# Substitutions in an antibody Fv against a Deinococcus DUF3052 protein

The target was a DUF3052 domain-containing protein from Deinococcus, and the sequence used may cover just one of its domains. The site combined a helical edge with neighbouring strands and loops. All structures and binding outcomes here came from computational prediction, not from measurement.

Target sequence: MHLKPELRIQVFGEPQPTPEEHITGNTTADPDAVVAHAHNQQELEALLPDLRGAIKKNTLIWLLYPKGNKAFHRDTIHTFMRTQGLQGTSMISVDKIWSAMRFKMLD

Starting Fv: VH: EVQLVESGGGLVQPGGSLRLSCAASGFTVSDYNMHWVRQAPGKGLEWVGWIDIEHDVTNYADSVKGRFTISADTSKNTAYLQMNSLRAEDTAVYYCARAIDVTSDSGSLDNYLAYWGQGTLVTVSS VL: DIQMTQSPSSLSASVGDRVTITCRASQDIYSKVAWYQQKPGKAPKLLIYSASTLQSGVPSRFSGSGSGTDFTLTISSLQPEDFATYYCQQDYDMPLTFGQGTKVEIK

Antibody residues are labelled HC (heavy chain) or LC (light chain), and residues without a label belong to the target. Numbering runs sequentially along each chain.

The helical edge carried R74, D75, H78 and R82, with H73 in an adjoining loop, while the strands contributed Q87 to S93, M101 and R102. In the starting model, HC CDR2 lay against the strands, HC CDR3 bridged helix and strand, and LC CDR1 and CDR3 gathered around H73 to D75. Each design was built on the parent, meaning the best design up to that point, and compared with it.

## HC L109N

HC L109N scored far below the parent. The leucine, in HC CDR3, had packed against H78, G88, T89, S90 and M101, where helix met strand. With asparagine the Fv could not be placed with confidence, so its contacts could not be read. A shorter, polar side chain probably made a poor substitute for that nonpolar packing, and the parent was kept.

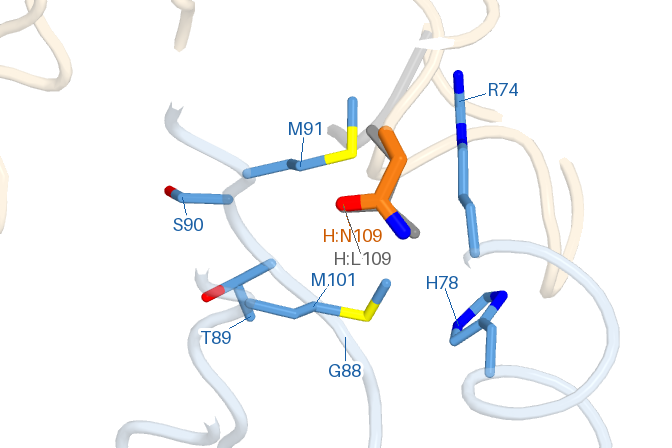
HC L109N, with the old side chain in gray, the new one in orange and target residues, including H78, T89, S90 and M101, in blue. These views use one predicted model apiece and draw its polar contacts as dashes; the description keeps to bonds found in a majority of the models.

## HC D110K

HC D110K was predicted to be neutral. The CDR3 aspartate had formed a salt bridge with R74, whereas lysine found no lasting partner. Backbone hydrogen bonds appeared from HC D105 to Q87 and from HC L109 to R74. These may have offset the loss, or the salt bridge may have been worth little. The parent did not change.

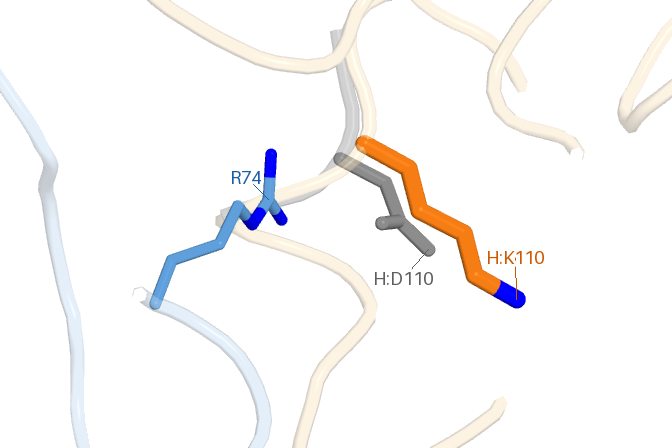
HC D110K beside target R74.

## HC D101T + LC Y30R

The modelled interaction got stronger with HC D101T + LC Y30R, which became the parent. In LC CDR1, the tyrosine had packed and hydrogen-bonded against H73. Arginine gave up the hydrogen bond but kept the packing, and its long, positive side chain formed a salt bridge with D75. HC position 101, in CDR3, held no steady contact before or after. The salt bridge was the visible change, but neither substitution was tested alone, so the credit could not be divided.

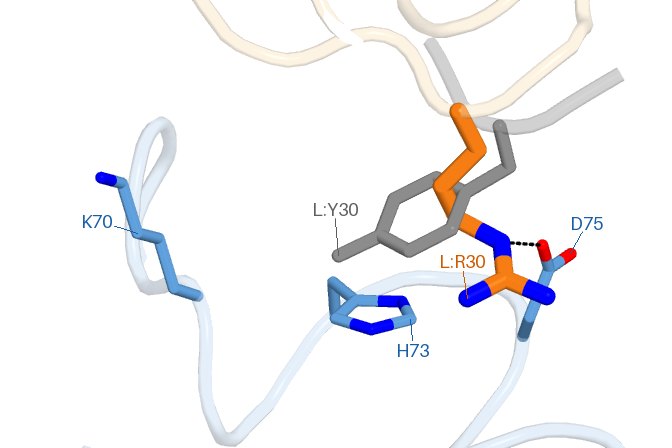
LC Y30R with target K70, H73 and D75.

## HC N59F + LC R30Y

HC N59F + LC R30Y was predicted to be deleterious. In HC CDR2, the asparagine had packed against I92 and S93 and hydrogen-bonded to the S93 backbone. Phenylalanine preserved the packing but had no polar group for that bond. The restored LC tyrosine touched H73 without the salt bridge to D75. Elsewhere, HC V57 gained packing on R102, while LC M94 lost its hold on K67 and S93. Either substitution could have caused the decline, and both were discarded.

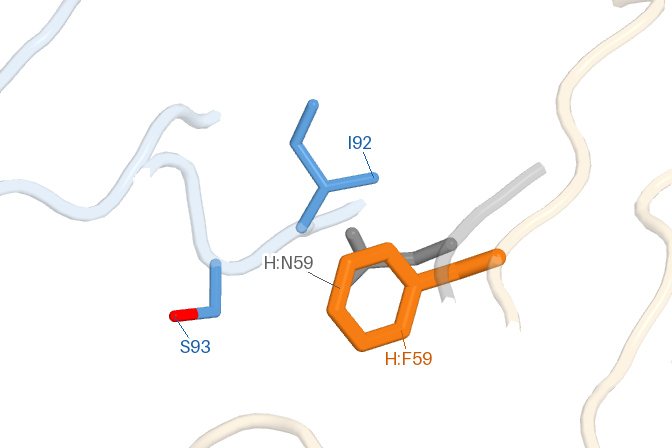
HC N59F next to target I92 and S93.

## HC D105P

HC D105P scored above the parent and replaced it. This CDR3 aspartate had paired with R82 in the starting model but had no stable contact in the current parent. Proline packed against R82 and hydrogen-bonded to Q87 through its backbone, and nearby HC S108 gained hydrogen bonds to Q87 and the G88 backbone. Because proline restricts backbone rotation, it may have favored a loop shape that fitted this surface.

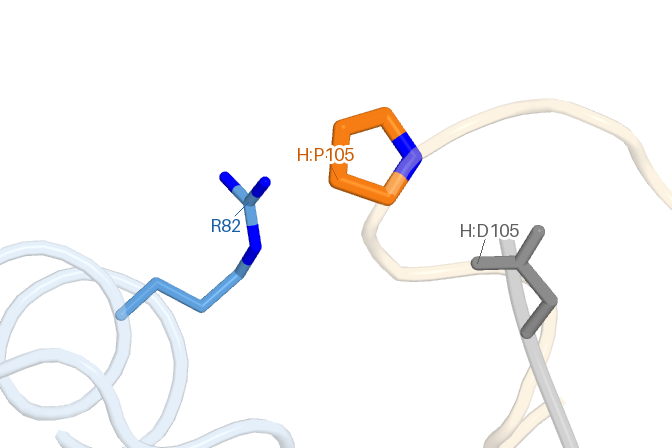
HC D105P near target R82, with the old binder laid onto the new pose.

## HC L109N with HC P105 present

On this parent, HC L109N was again predicted to be strongly deleterious and was dropped. Of the leucine's packing partners, asparagine kept only T89, adding a backbone hydrogen bond to R74. The hydrogen bonds from HC P105 and HC S108 to Q87 and G88 disappeared, and a new salt bridge from LC D91 to R74 did not compensate. This supported the idea that the leucine anchored the loop between helix and strand.

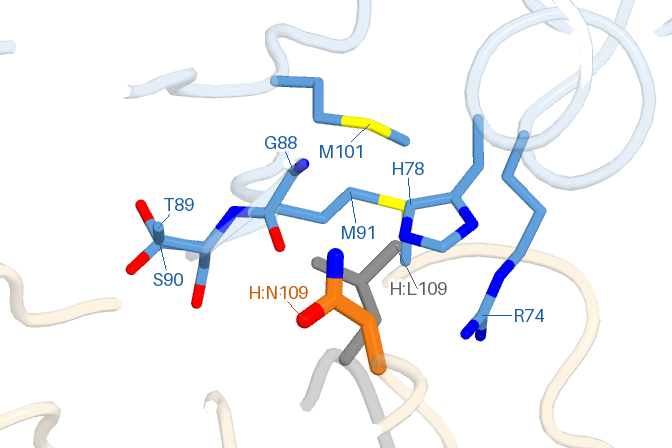
HC L109N among target R74, H78, T89, S90 and M101.

## HC N59R

With HC N59R, the modelled interaction became much weaker, so the parent stayed. Arginine kept the asparagine's contacts with I92 and the S93 backbone and added a salt bridge to E21. However, HC W50 and HC V57 no longer packed on S90, and HC D62 lost its salt bridge to K96. Accommodating the longer side chain may have shifted CDR2 on the strand, costing more than the new charge pair returned.

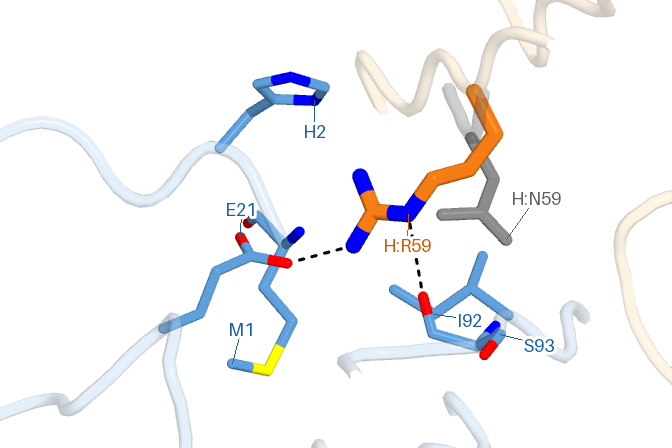
HC N59R with target H2, E21, I92 and S93.

## HC S106T + LC M94T

HC S106T + LC M94T scored below the parent and was not kept. HC position 106, in CDR3, only grazed H78 as either residue. In LC CDR3, methionine had packed against I92 and S93 and made a backbone hydrogen bond to K67; threonine exchanged these for a hydrogen bond to the S93 backbone. HC N59 lost its own bond to that backbone, and the salt bridges from HC D62 to K96 and LC D93 to K67 broke, although LC Y92 gained a backbone bond to R74. Losing the methionine's nonpolar reach was a plausible cause, but it was not isolated.

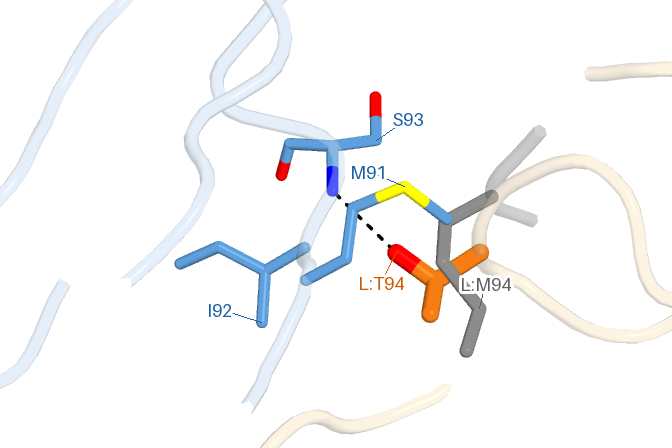
LC M94T against target M91, I92 and S93.

## HC D56G

The prediction for HC D56G was deleterious, and the aspartate stayed. It had made no persistent target contact, and glycine merely brushed R102, so the contacts did not explain the result. Glycine may have loosened CDR2 between HC H55 and HC V57, both of which touched the target.

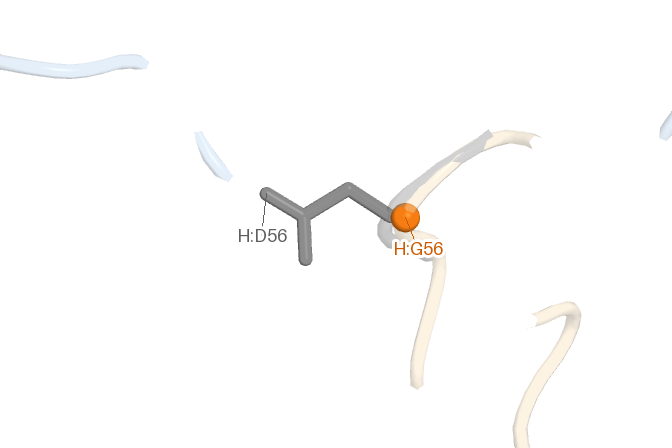
HC D56G, with no target residue close enough to be drawn.

## HC S106N + HC L109F

HC S106N + HC L109F weakened the modelled interaction, leaving the parent in place. Asparagine, like serine, hardly touched H78. Phenylalanine kept all the leucine's packing partners and added R74, and LC Y92 gained a backbone bond to R74. Against that, HC D110 lost its salt bridge to R74, HC S108 its bond to Q87, and LC R30 its packing on H73. The larger ring may have disturbed its neighbours, though an effect of HC S106N could not be excluded.

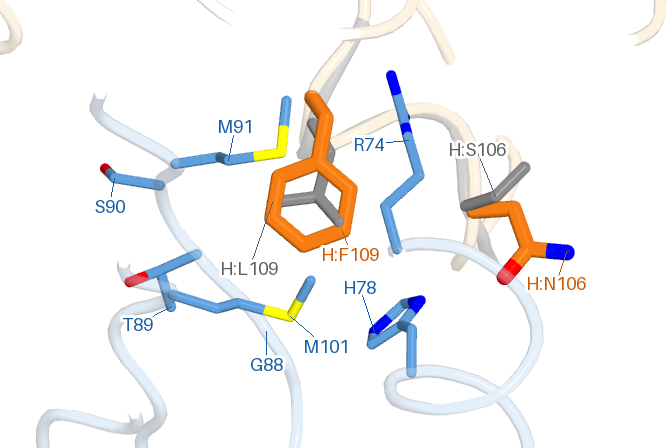
HC L109F and HC S106N, with target R74, H78, T89, S90 and M101.

## HC L109R + LC R30A

HC L109R + LC R30A fell far below the parent in score and was discarded. The HC arginine made only glancing contact with R74 and T89 in place of the leucine's broad packing. The LC alanine retained neither the H73 packing nor the D75 salt bridge. As with HC L109N, the CDR3 hydrogen bonds to Q87 and G88 vanished while LC D91 paired with R74. A charged side chain probably suited the leucine's site poorly, but both substitutions removed contacts and either could have contributed.

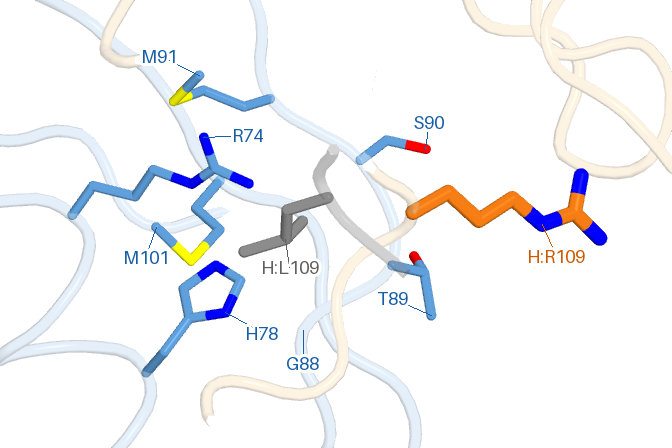
HC L109R among target R74, H78, T89, S90 and M101.

## HC D110R

HC D110R left the modelled interaction essentially unchanged and was not adopted. Arginine lost the aspartate's salt bridge to R74 and found no steady replacement. HC P105 and HC S108 lost their hydrogen bonds to Q87 and G88, while HC L109 and LC Y92 gained backbone bonds to R74 and LC M94 packed on M91. Together with HC D110K, this suggested that the salt bridge was dispensable, and the bonds to Q87 and G88 also looked replaceable.

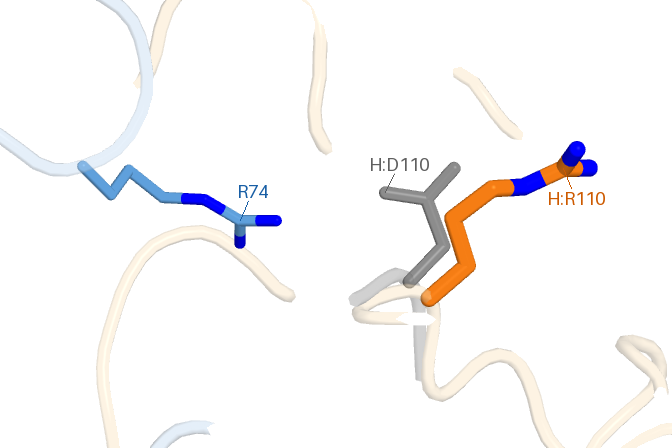
HC D110R beside target R74.

## HC N111E

HC N111E was predicted to be deleterious, and the parent was retained. Neither residue at this CDR3 position engaged the target consistently, but the loop's contacts shifted. HC P105 and HC S108 released Q87 and G88, while HC S106 packed and hydrogen-bonded against D75 and the HC G107 backbone bonded to Q87. An extra negative charge beside HC D110 may have altered the loop, though the contacts gave no clear reason for the decline.

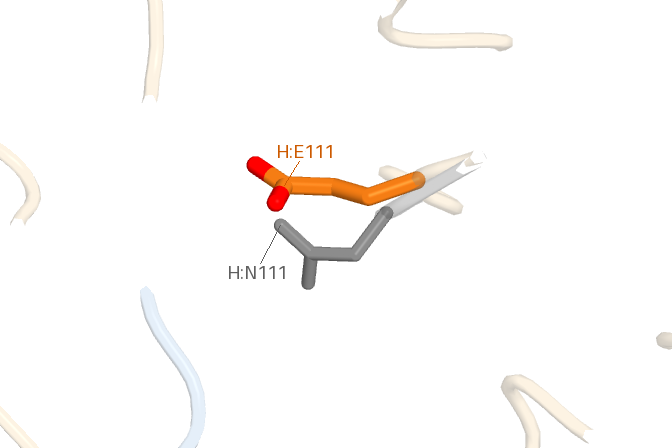
HC N111E, which had no target residue near enough to draw.

## LC K32Y

LC K32Y was predicted to be beneficial and was carried forward. The CDR1 lysine had formed a salt bridge with D75 but also sat close to the like charge of R74. Tyrosine packed against both and hydrogen-bonded to D75, and LC Y92 gained a backbone bond to R74. An uncharged ring with a hydroxyl probably suited this mixed-charge pair because it removed the repulsion while still giving D75 a partner.

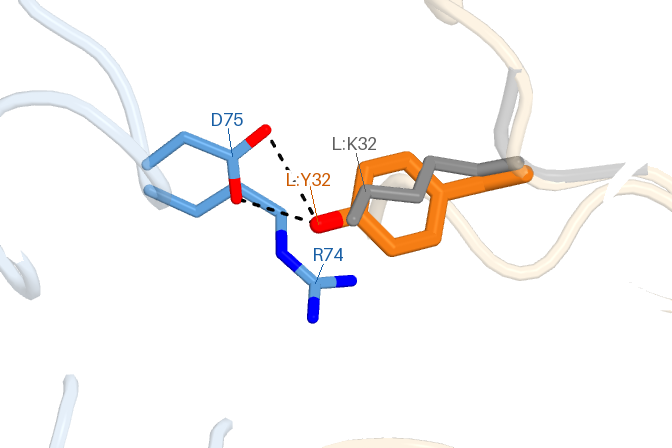
LC K32Y with target R74 and D75.

## HC N59Y + LC Y32E

The modelled interaction was far weaker with HC N59Y + LC Y32E, and neither was kept. The HC asparagine had contacted I92 and the S93 backbone, and the LC tyrosine had covered R74 and D75. No reliable pose emerged for the new design. Bulk against the strand or a negative charge near D75 could each have been responsible.

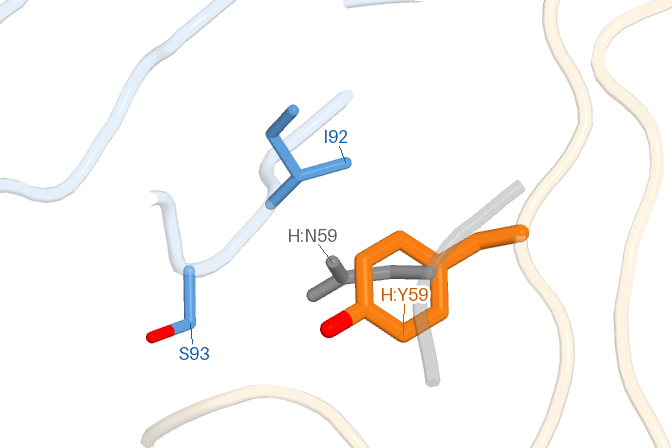
HC N59Y next to target I92 and S93.

## The resulting design

The best design carried HC D101T + HC D105P + LC Y30R + LC K32Y. It scored far above the starting Fv, and its interface was predicted with confidence.

Final Fv: VH: EVQLVESGGGLVQPGGSLRLSCAASGFTVSDYNMHWVRQAPGKGLEWVGWIDIEHDVTNYADSVKGRFTISADTSKNTAYLQMNSLRAEDTAVYYCARAITVTSPSGSLDNYLAYWGQGTLVTVSS VL: DIQMTQSPSSLSASVGDRVTITCRASQDIRSYVAWYQQKPGKAPKLLIYSASTLQSGVPSRFSGSGSGTDFTLTISSLQPEDFATYYCQQDYDMPLTFGQGTKVEIK

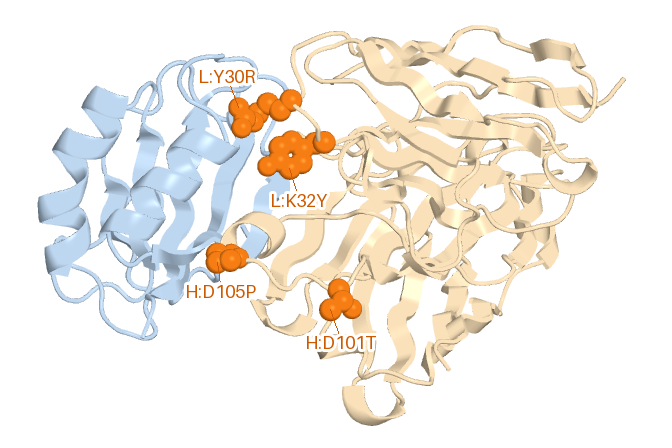
The whole final complex, with the target in pale blue, the binder in pale orange and side chains that differ from the start as orange spheres.

## What the predictions favored

The predictions favored a nonpolar anchor between H78 and the strands, supplied by HC L109. Asparagine there was strongly deleterious, and designs containing arginine or phenylalanine also scored lower, though each carried another substitution. Proline was preferred to aspartate at HC 105, against R82 and Q87.

Around H73, R74 and D75, the favored arrangement was an uncharged, hydrogen-bonding aromatic at LC 32 and an arginine at LC 30 reaching D75, the latter introduced together with HC T101. The HC D110 salt bridge to R74 appeared optional.

At I92 and S93, the best design kept a small hydrogen-bonding asparagine at HC 59 and a nonpolar methionine at LC 94. Every design with a larger HC 59 scored lower, although only arginine was tested alone. The predictions also argued against glycine at HC 56 and glutamate at HC 111, even though the original residues had no steady contact with the target.